# Side-chain changes in a minibinder for a Pseudomonadota heme-binding protein

The starting design was a three-helix, 68-residue minibinder directed at a heme-binding protein from Pseudomonadota. All structures and binding changes reported here are computational predictions, not experimental observations.

Target sequence: MANEQPDYTVIKKDNEFEIRQYTNFLTATVETEGERDEAIGKGFRILFKYISGENKNKESISMTVPVMQKSTGVNKWNVSFVVPKKFNQQNVPQPDNQSVKIINNSNLKVIVITFSGLFSNENIKENEAKIRNYIKEKGLKIEEPAIYAGYNAPWTLWFLKRNEVLFKLIS

Starting binder: NKYTPEQWEIIDELFDEMEEAAKENGGSLFDYQDALMVIMNAYPDVSFEEGVEMFRNFIEEMEEAAKQ

The two are predicted to dock like this:
């Protein structure tokens, strides 16, 4: 069974690079401190509790893909879970933990590189360099920082799972 | 709430176990989190106890792979 993900249309595909236009979607987002692994560990625990019933409705929220992360400063990271499409701003369960924010992501257009394997610092660095070169070569205008996205797939070995580096396009 | 208080204690242990495994094996914590999400999303179709066992086996597989 594939998990729900935000809807998008592919505007352009060029090998491992893709331009996507997302429809609107909500995320449950938390900012935590630490180096990447430390910060995302804290964020994941908070968000996992939120979807498991630490909300005003005491409601279990279905798991989705991707799990997203981005740097927000020195030793600061945002971790996000995608909120299922059946929810909107009016009916989404409100978090018990005040650190969790429900964010509406509207009019999101991105340039993406897709790669497989582990989400190691080395693989991220290599693939981020590739997409930044592509952005420069194509004259694309982007918003910093990079967004890192991990997709779980029920049939793939861990080193074959889908990973992405994304940048929001300005133009 | 999806889990009992006793089940939450075990989940907290799993969080600690995966964080230690990621540090020891040099992998990314993110990959362990993805695996946990997949396994725990199968509850209740896969029992809580089976899910815990499946996740701990995944950790052992990652440890084995890191030694090669």
């Amino acid at each position: 069974m594939a998990n729900e993900q935000p809807d998008y249309t592919v505007i352009k595909k060029d090998n491992e690079f893709e331009i996507r236009q997302y429809t609107n979607f909500l995320t449950a987002t938390v900012e935590t401190e630490g180096e990447r692994d430390e910060a995302i560990g804290k964020g994941f625990r908070i968000l996992f509790k939120y979807i498991s019933g630490e909300n005003k409705n005491k409601e279990s929220i279905s798991m989705t893909v991707p799990v997203m992360q981005k740097s927000t400063g020195v030793n600061k990271w945002n971790v996000s879970f995608v909120v299922p499409k059946k929810f909107n701003q009016q009916n989404v369960p409100q978090p018990d933990n005040q650190s969790v924010k429900i964010i509406n992501n509207s009019n999101l257009k991105v340039i993406v590189i897709t790669f497989s394997g582990l989400f190691s610092n080395e693989n991220i660095k290599e693939n981020e360099a590739k997409i930044r070169n592509y952005i420069k070569e194509k004259g694309l205008k982007i918003e910093e920082p990079a967004i890192y996205a991990g997709y779980n797939a029920p049939w793939t070995l861990w080193f074959l799972k889908r990973n992405e580096v994304l940048f929001k396009l300005i133009s | 709430n999806k889990y009992t208080p006793e089940q939450w204690e075990i989940i907290d242990e799993l969080f600690d176990e995966m964080e230690e495994a990621a540090k020891e094996n040099g992998g990314s914590l993110f990959d362990y989190q993805d695996a946990l999400m997949v396994i725990m999303n199968a509850y209740p179709d896969v029992s809580f106890e089976e899910g815990v066992e499946m996740f701990r086996n995944f950790i052992e597989e990652m440890e084995e792979a890191a030694k090669q």

The binder's N-terminal loop and helix 1 lay along a target helix bearing Phe44, Arg45 and Phe48. Helix 2 and the loop before it met target Leu118, Phe119 and Lys161, while helix 3 reached target Trp158. Each variant was compared with the parent, the best design at that point. Changes always refer to binder residues.

## Helices 1 and 2 and the connecting loop

With Ile11Val, Met18Lys and Asn41Met, the binder was predicted to bind much less strongly. In helix 1, the shorter Val11 only grazed target Phe48, and Lys18 gave up methionine's packing against target Phe44. In helix 2, Met41 still met target Met63 but lost the hydrogen bond to target Asn3.

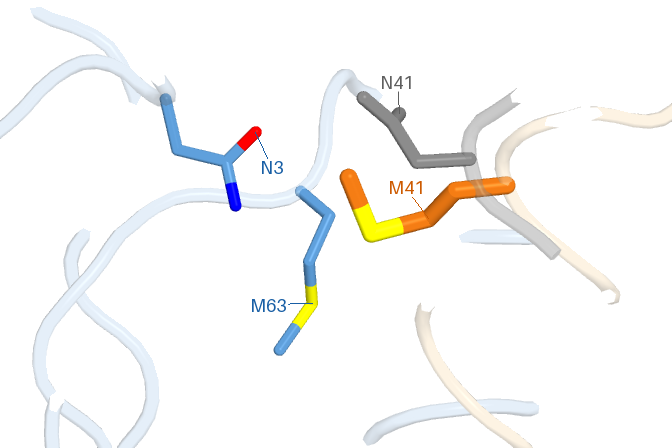
Asn41Met beside target Asn3 and Met63, with the old side chain gray, the new one orange and target residues blue. Each close-up shows one of several predicted models, with close polar atoms joined by dashes; the text follows the consensus of the predictions, so the two can differ.

Following Ser28Pro, Asp31Glu and Met37Ala, the complex showed improved predicted binding, and this variant became the parent. Pro28 traded a hydrogen bond for broader packing across target Leu118, Phe119 and Ser120, and may have stiffened its loop. Glu31 preserved the salt bridge to target Lys161 and the hydrogen bond to the target Phe119 backbone. The smaller Ala37 no longer reached target Phe81. No change could be credited alone.

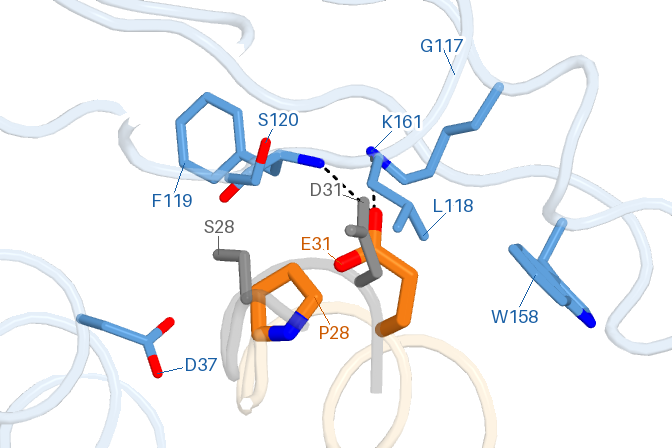
Asp31Glu and Ser28Pro near target Leu118, Phe119, Ser120 and Lys161.

The sequence containing Phe15Tyr, Pro28Val and Asp34Glu bound far more loosely in the model. Tyr15 lost target Phe48, and Val28 lost target Phe119. Glu34 added a hydrogen bond to target Asn152 and a salt bridge to target Lys161, apparently too little to offset those losses and the broken salt bridges of binder Asp12 and Asp16.

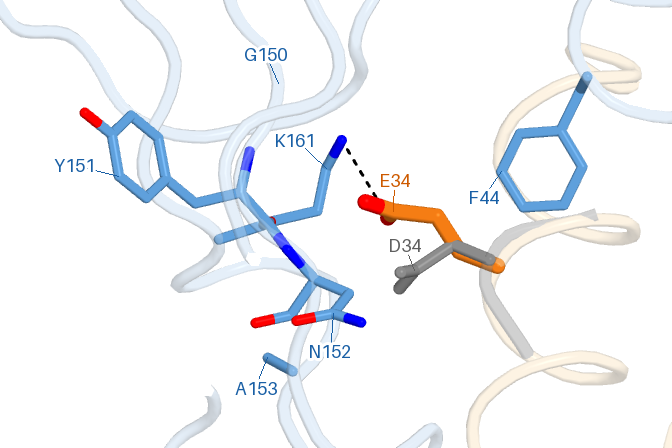
Asp34Glu near target Asn152 and Lys161.

According to the prediction, the Glu19Gly, Leu29Ile and Phe58Leu variant bound far worse than the parent. Gly19 removed a salt bridge to target Arg45, and glycine tends to destabilize helices. Ile29 lost leucine's contacts with target Asp37 and Gly41. In helix 3, Leu58 no longer packed against target Trp155 and Trp158.

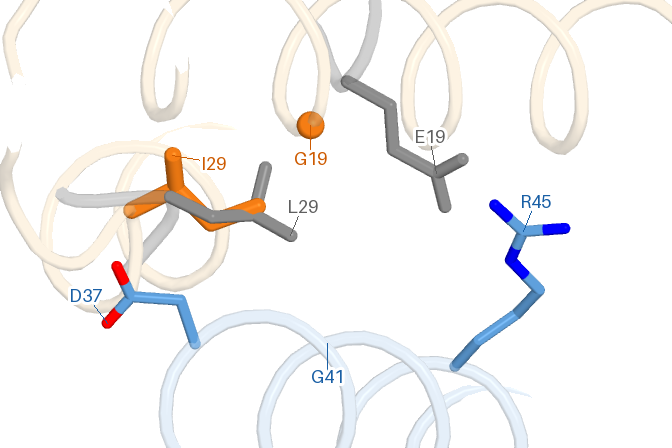
Leu29Ile and Glu19Gly with target Asp37, Gly41 and Arg45.

## Helix 2 and the N-terminal loop

Given Tyr3His, Phe30Ile and Ala42Ile, the binder was expected to bind much less strongly. Phe30 had fitted among target Ile40, Phe44, Val67, Phe119, Gly150 and Lys161. Isoleucine retained Ile40, Phe44 and Phe119, but seemed too short to fill the site. His3 lost target Phe48, while Ile42 gained packing against target Met1.

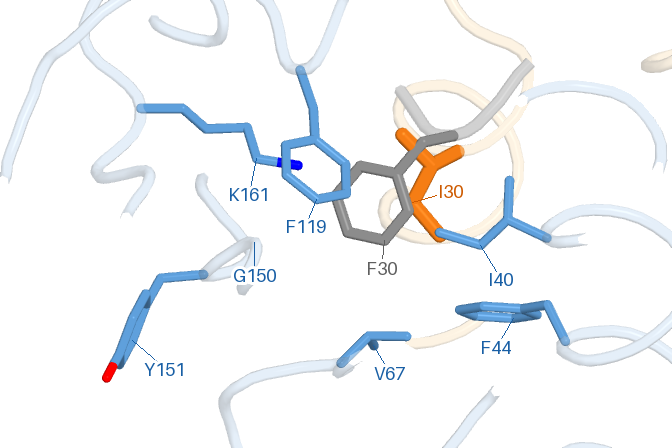
Phe30Ile among target Ile40, Phe44, Val67, Phe119 and Gly150.

After Asn1Tyr, Glu31Phe and Val38Trp, modelled binding was greatly impaired. Phe31 rested against target Lys161 but could supply neither glutamate's charge nor its hydrogen bond to target Phe119. Tyr1 lost a backbone hydrogen bond with target Lys58, and Trp38 exchanged target Asn152 for Pro154 and Trp155.

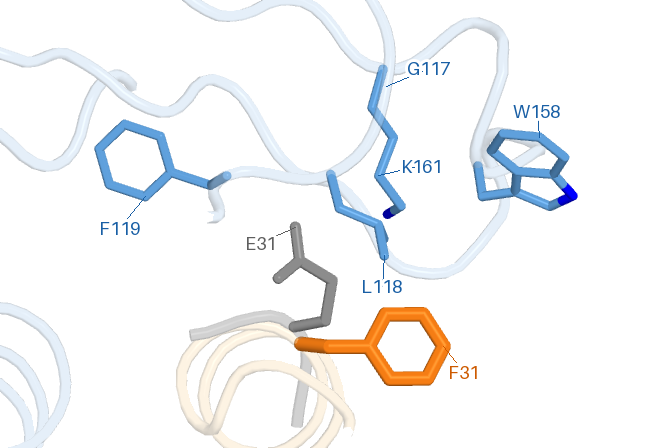
Glu31Phe near target Leu118, Phe119 and Lys161.

The sequence carrying Tyr3His, Asn41Asp and Ala42Gly was predicted to bind more loosely. His3 again lost target Phe48, whereas Asp41 gained a hydrogen bond to the backbone of target Met63. Gly42, like alanine, only brushed target Met1. Lost aromatic packing or a more flexible helix end may have outweighed the new bond.

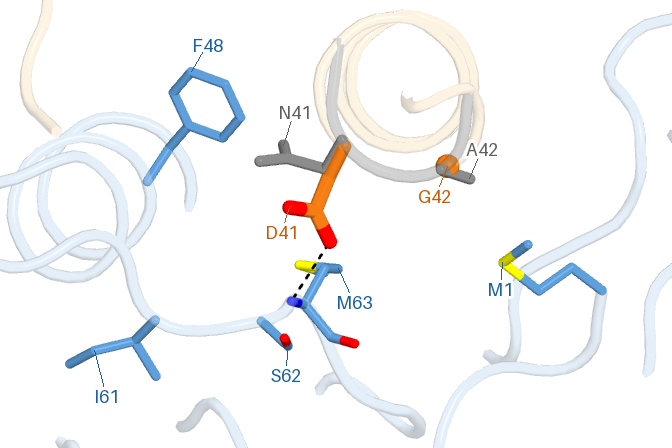
Asn41Asp and Ala42Gly near target Met1, Phe48 and Met63.

## Helix 3 and the flanking contacts

In the prediction, the Asp12Asn and Phe58Arg variant bound worse than the parent. Neutral Asn12 hydrogen-bonded to target Arg45 but lost aspartate's salt bridges to target Arg45 and Lys49. Arg58 abandoned the tryptophan packing and brought a positive charge near target Lys161, probably causing repulsion.

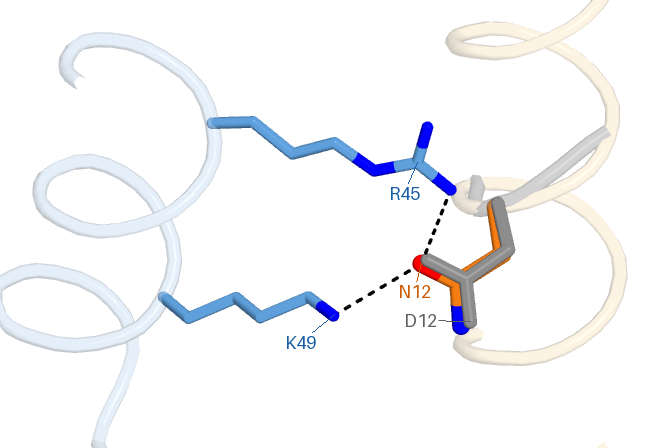
Asp12Asn with target Arg45 and Lys49.

With Ala35Tyr and Phe58Ile, the binder was computed to bind less strongly. Tyr35 packed against target Trp155, but binder Ile39 and Met54 lost their contacts with that ring, suggesting displacement. Ile58 kept target Trp155 and lost Trp158.

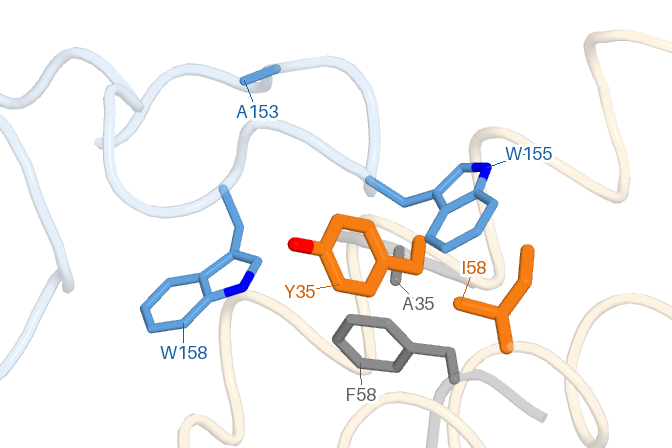
Ala35Tyr and Phe58Ile near target Trp155 and Trp158.

Following Pro28Glu, Met54His and Phe58Tyr, predicted binding fell sharply. Glu28 kept target Ser120 but left the hydrophobic Leu118 and Phe119. His54 lost target Trp155, and Tyr58, although still aromatic, lost target Trp158. Each change had introduced polarity at the expense of nonpolar packing.

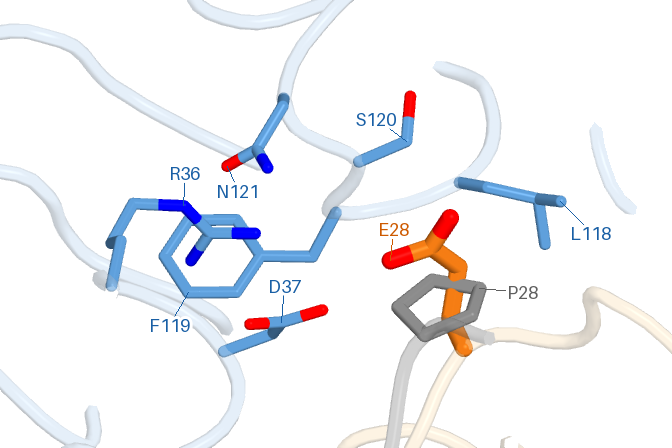
Pro28Glu near target Leu118, Phe119 and Ser120.

## The Arg45 face and the Asn152 loop of the target

The sequence containing Lys2His, Phe15Glu and Asp34Asn bound far more loosely in the model. His2 kept the backbone hydrogen bond with target Ser52, and Asn34 added contact with target Phe44. Glu15 formed a salt bridge to target Arg45 but lost target Phe48. Binder Asp12 and Asp16 also lost salt bridges, perhaps because another acid crowded this patch.

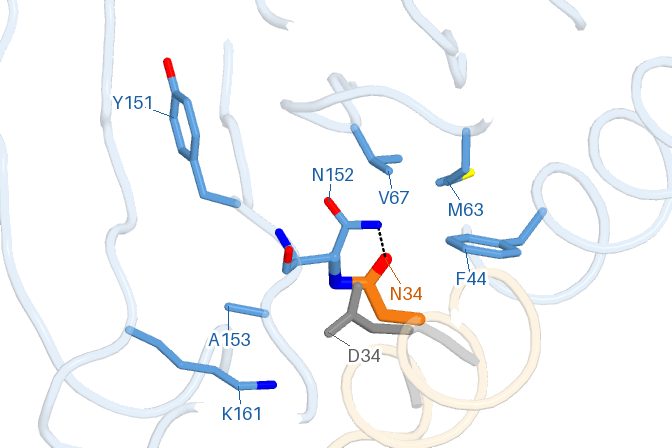
Asp34Asn near target Phe44, Asn152 and Lys161.

According to the prediction, the Asp34Ser, Val38Glu and Ala65Leu variant bound better than the parent, which it replaced. Ser34 touched the target only lightly, where aspartate had packed against target Asn152. Glu38 went beyond valine's packing to hydrogen-bond with that asparagine and reach target Pro154. Leu65 just brushed target Trp158. The new bond may have helped, but some packing was lost elsewhere and no change was isolated.

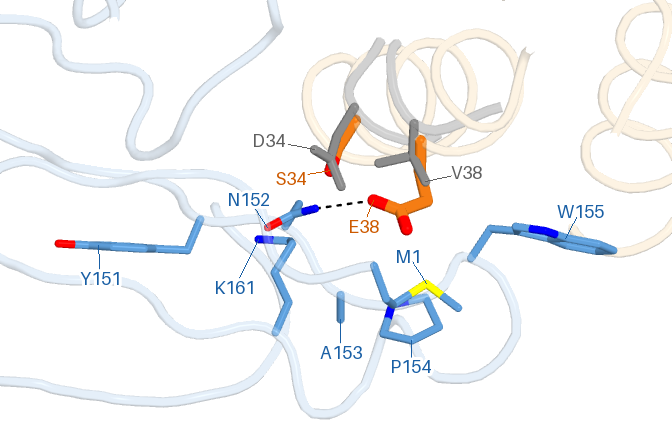
Val38Glu and Asp34Ser near target Tyr151, Asn152 and Pro154.

## The Phe119 loop and the Phe48 helix of the target

Given Phe15Leu and Pro28Glu, the binder was expected to bind much less strongly. Leu15 retained target Phe44 and Arg45 but not Phe48, which binder Trp8 also lost. Glu28 gave up target Phe119. Both changes thus removed packing against aromatic rings.

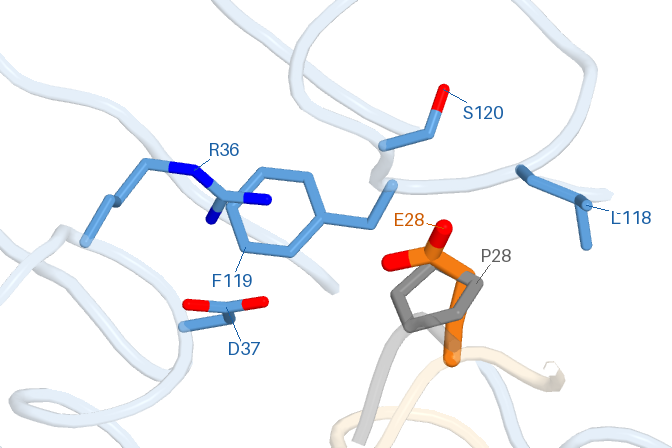
Pro28Glu with target Leu118, Phe119 and Ser120.

After Pro28Glu, Glu31Lys and Glu38Gln, computed binding was greatly impaired. Here Glu28 kept target Phe119 and hydrogen-bonded to its backbone, but lost target Ser120. Lys31 made no lasting contact, as might be expected when an acid paired with target Lys161 turns basic. Gln38 lost the hydrogen bond to target Asn152.

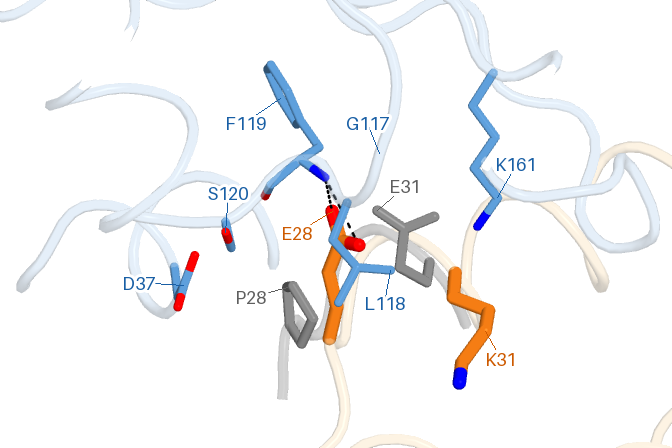
Pro28Glu and Glu31Lys near target Phe119, Ser120 and Lys161.

The sequence carrying Phe15Trp, Leu29Glu and Phe58Trp was predicted to bind far more loosely. Trp15 kept phenylalanine's partners, and Trp58 swapped packing against target Trp155 for a hydrogen bond to its backbone. Glu29 left target Gly41 and lay against target Asp37. Repulsion between these acids was plausible, but the contacts did not clearly explain so large a drop.

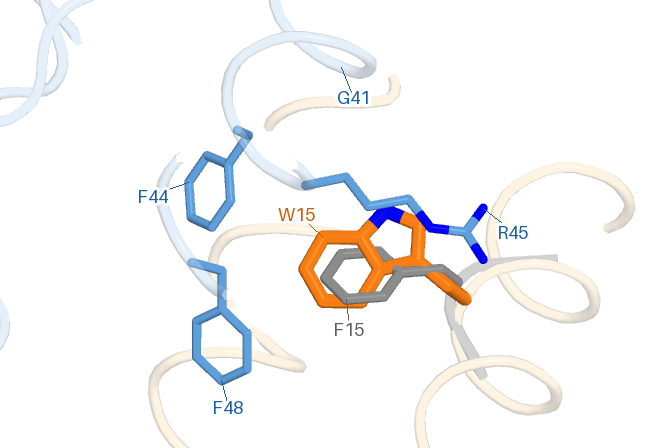
Phe15Trp with target Phe44, Arg45 and Phe48.

In the prediction, the Gln7Glu and Leu36Phe variant bound better than the parent and was carried forward. Position 7 made no lasting target contact before or after. Phe36 reached target Phe48, which leucine had not, while binder Phe30 gained packing against target Phe44 and a backbone hydrogen bond to target Asp37. The added ring was the likelier contributor, though it was not tested alone.

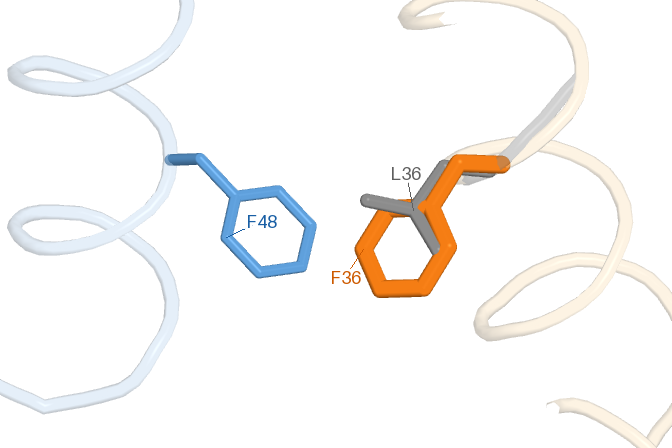
Leu36Phe beside target Phe48.

## The final complex

That last variant was the best overall, with a confidently modelled interface and far better predicted binding than the starting design. It carried Gln7Glu, Ser28Pro, Asp31Glu, Asp34Ser, Leu36Phe, Met37Ala, Val38Glu and Ala65Leu.

Final binder: NKYTPEEWEIIDELFDEMEEAAKENGGPLFEYQSAFAEIMNAYPDVSFEEGVEMFRNFIEEMEELAKQ

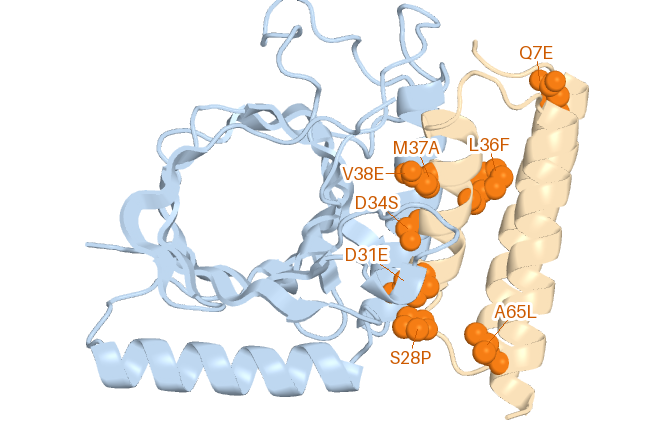
The final complex, with the target pale blue, the binder pale orange and side chains that differ from the start as orange spheres.

## What this target favors

Because changes came in groups, preferences at single positions remain inferences. The predictions favored aromatic binder residues Tyr3, Trp8, Phe15 and Phe36 around target Phe48, and Phe30 in the hydrophobic site by target Val67. They also favored Pro28 against the target's Phe119 loop, Leu29 against target Gly41, and Met54 and Phe58 at the Trp155 and Trp158 patch.

Acids suited the target's basic residues, with binder Asp12, Asp16 and Glu19 facing Arg45, and Glu31 facing Lys161. Small residues were accommodated at binder positions 34 and 37. Glu38 was retained, although its hydrogen bond to target Asn152 was absent from the final model.

The predictions disfavored positive charge near target Lys161, removal of the salt-bridging acids, and trading nonpolar packing for polar contacts. Every variant that replaced binder Phe15, Pro28 or Phe58 fared worse, even when one aromatic ring replaced another.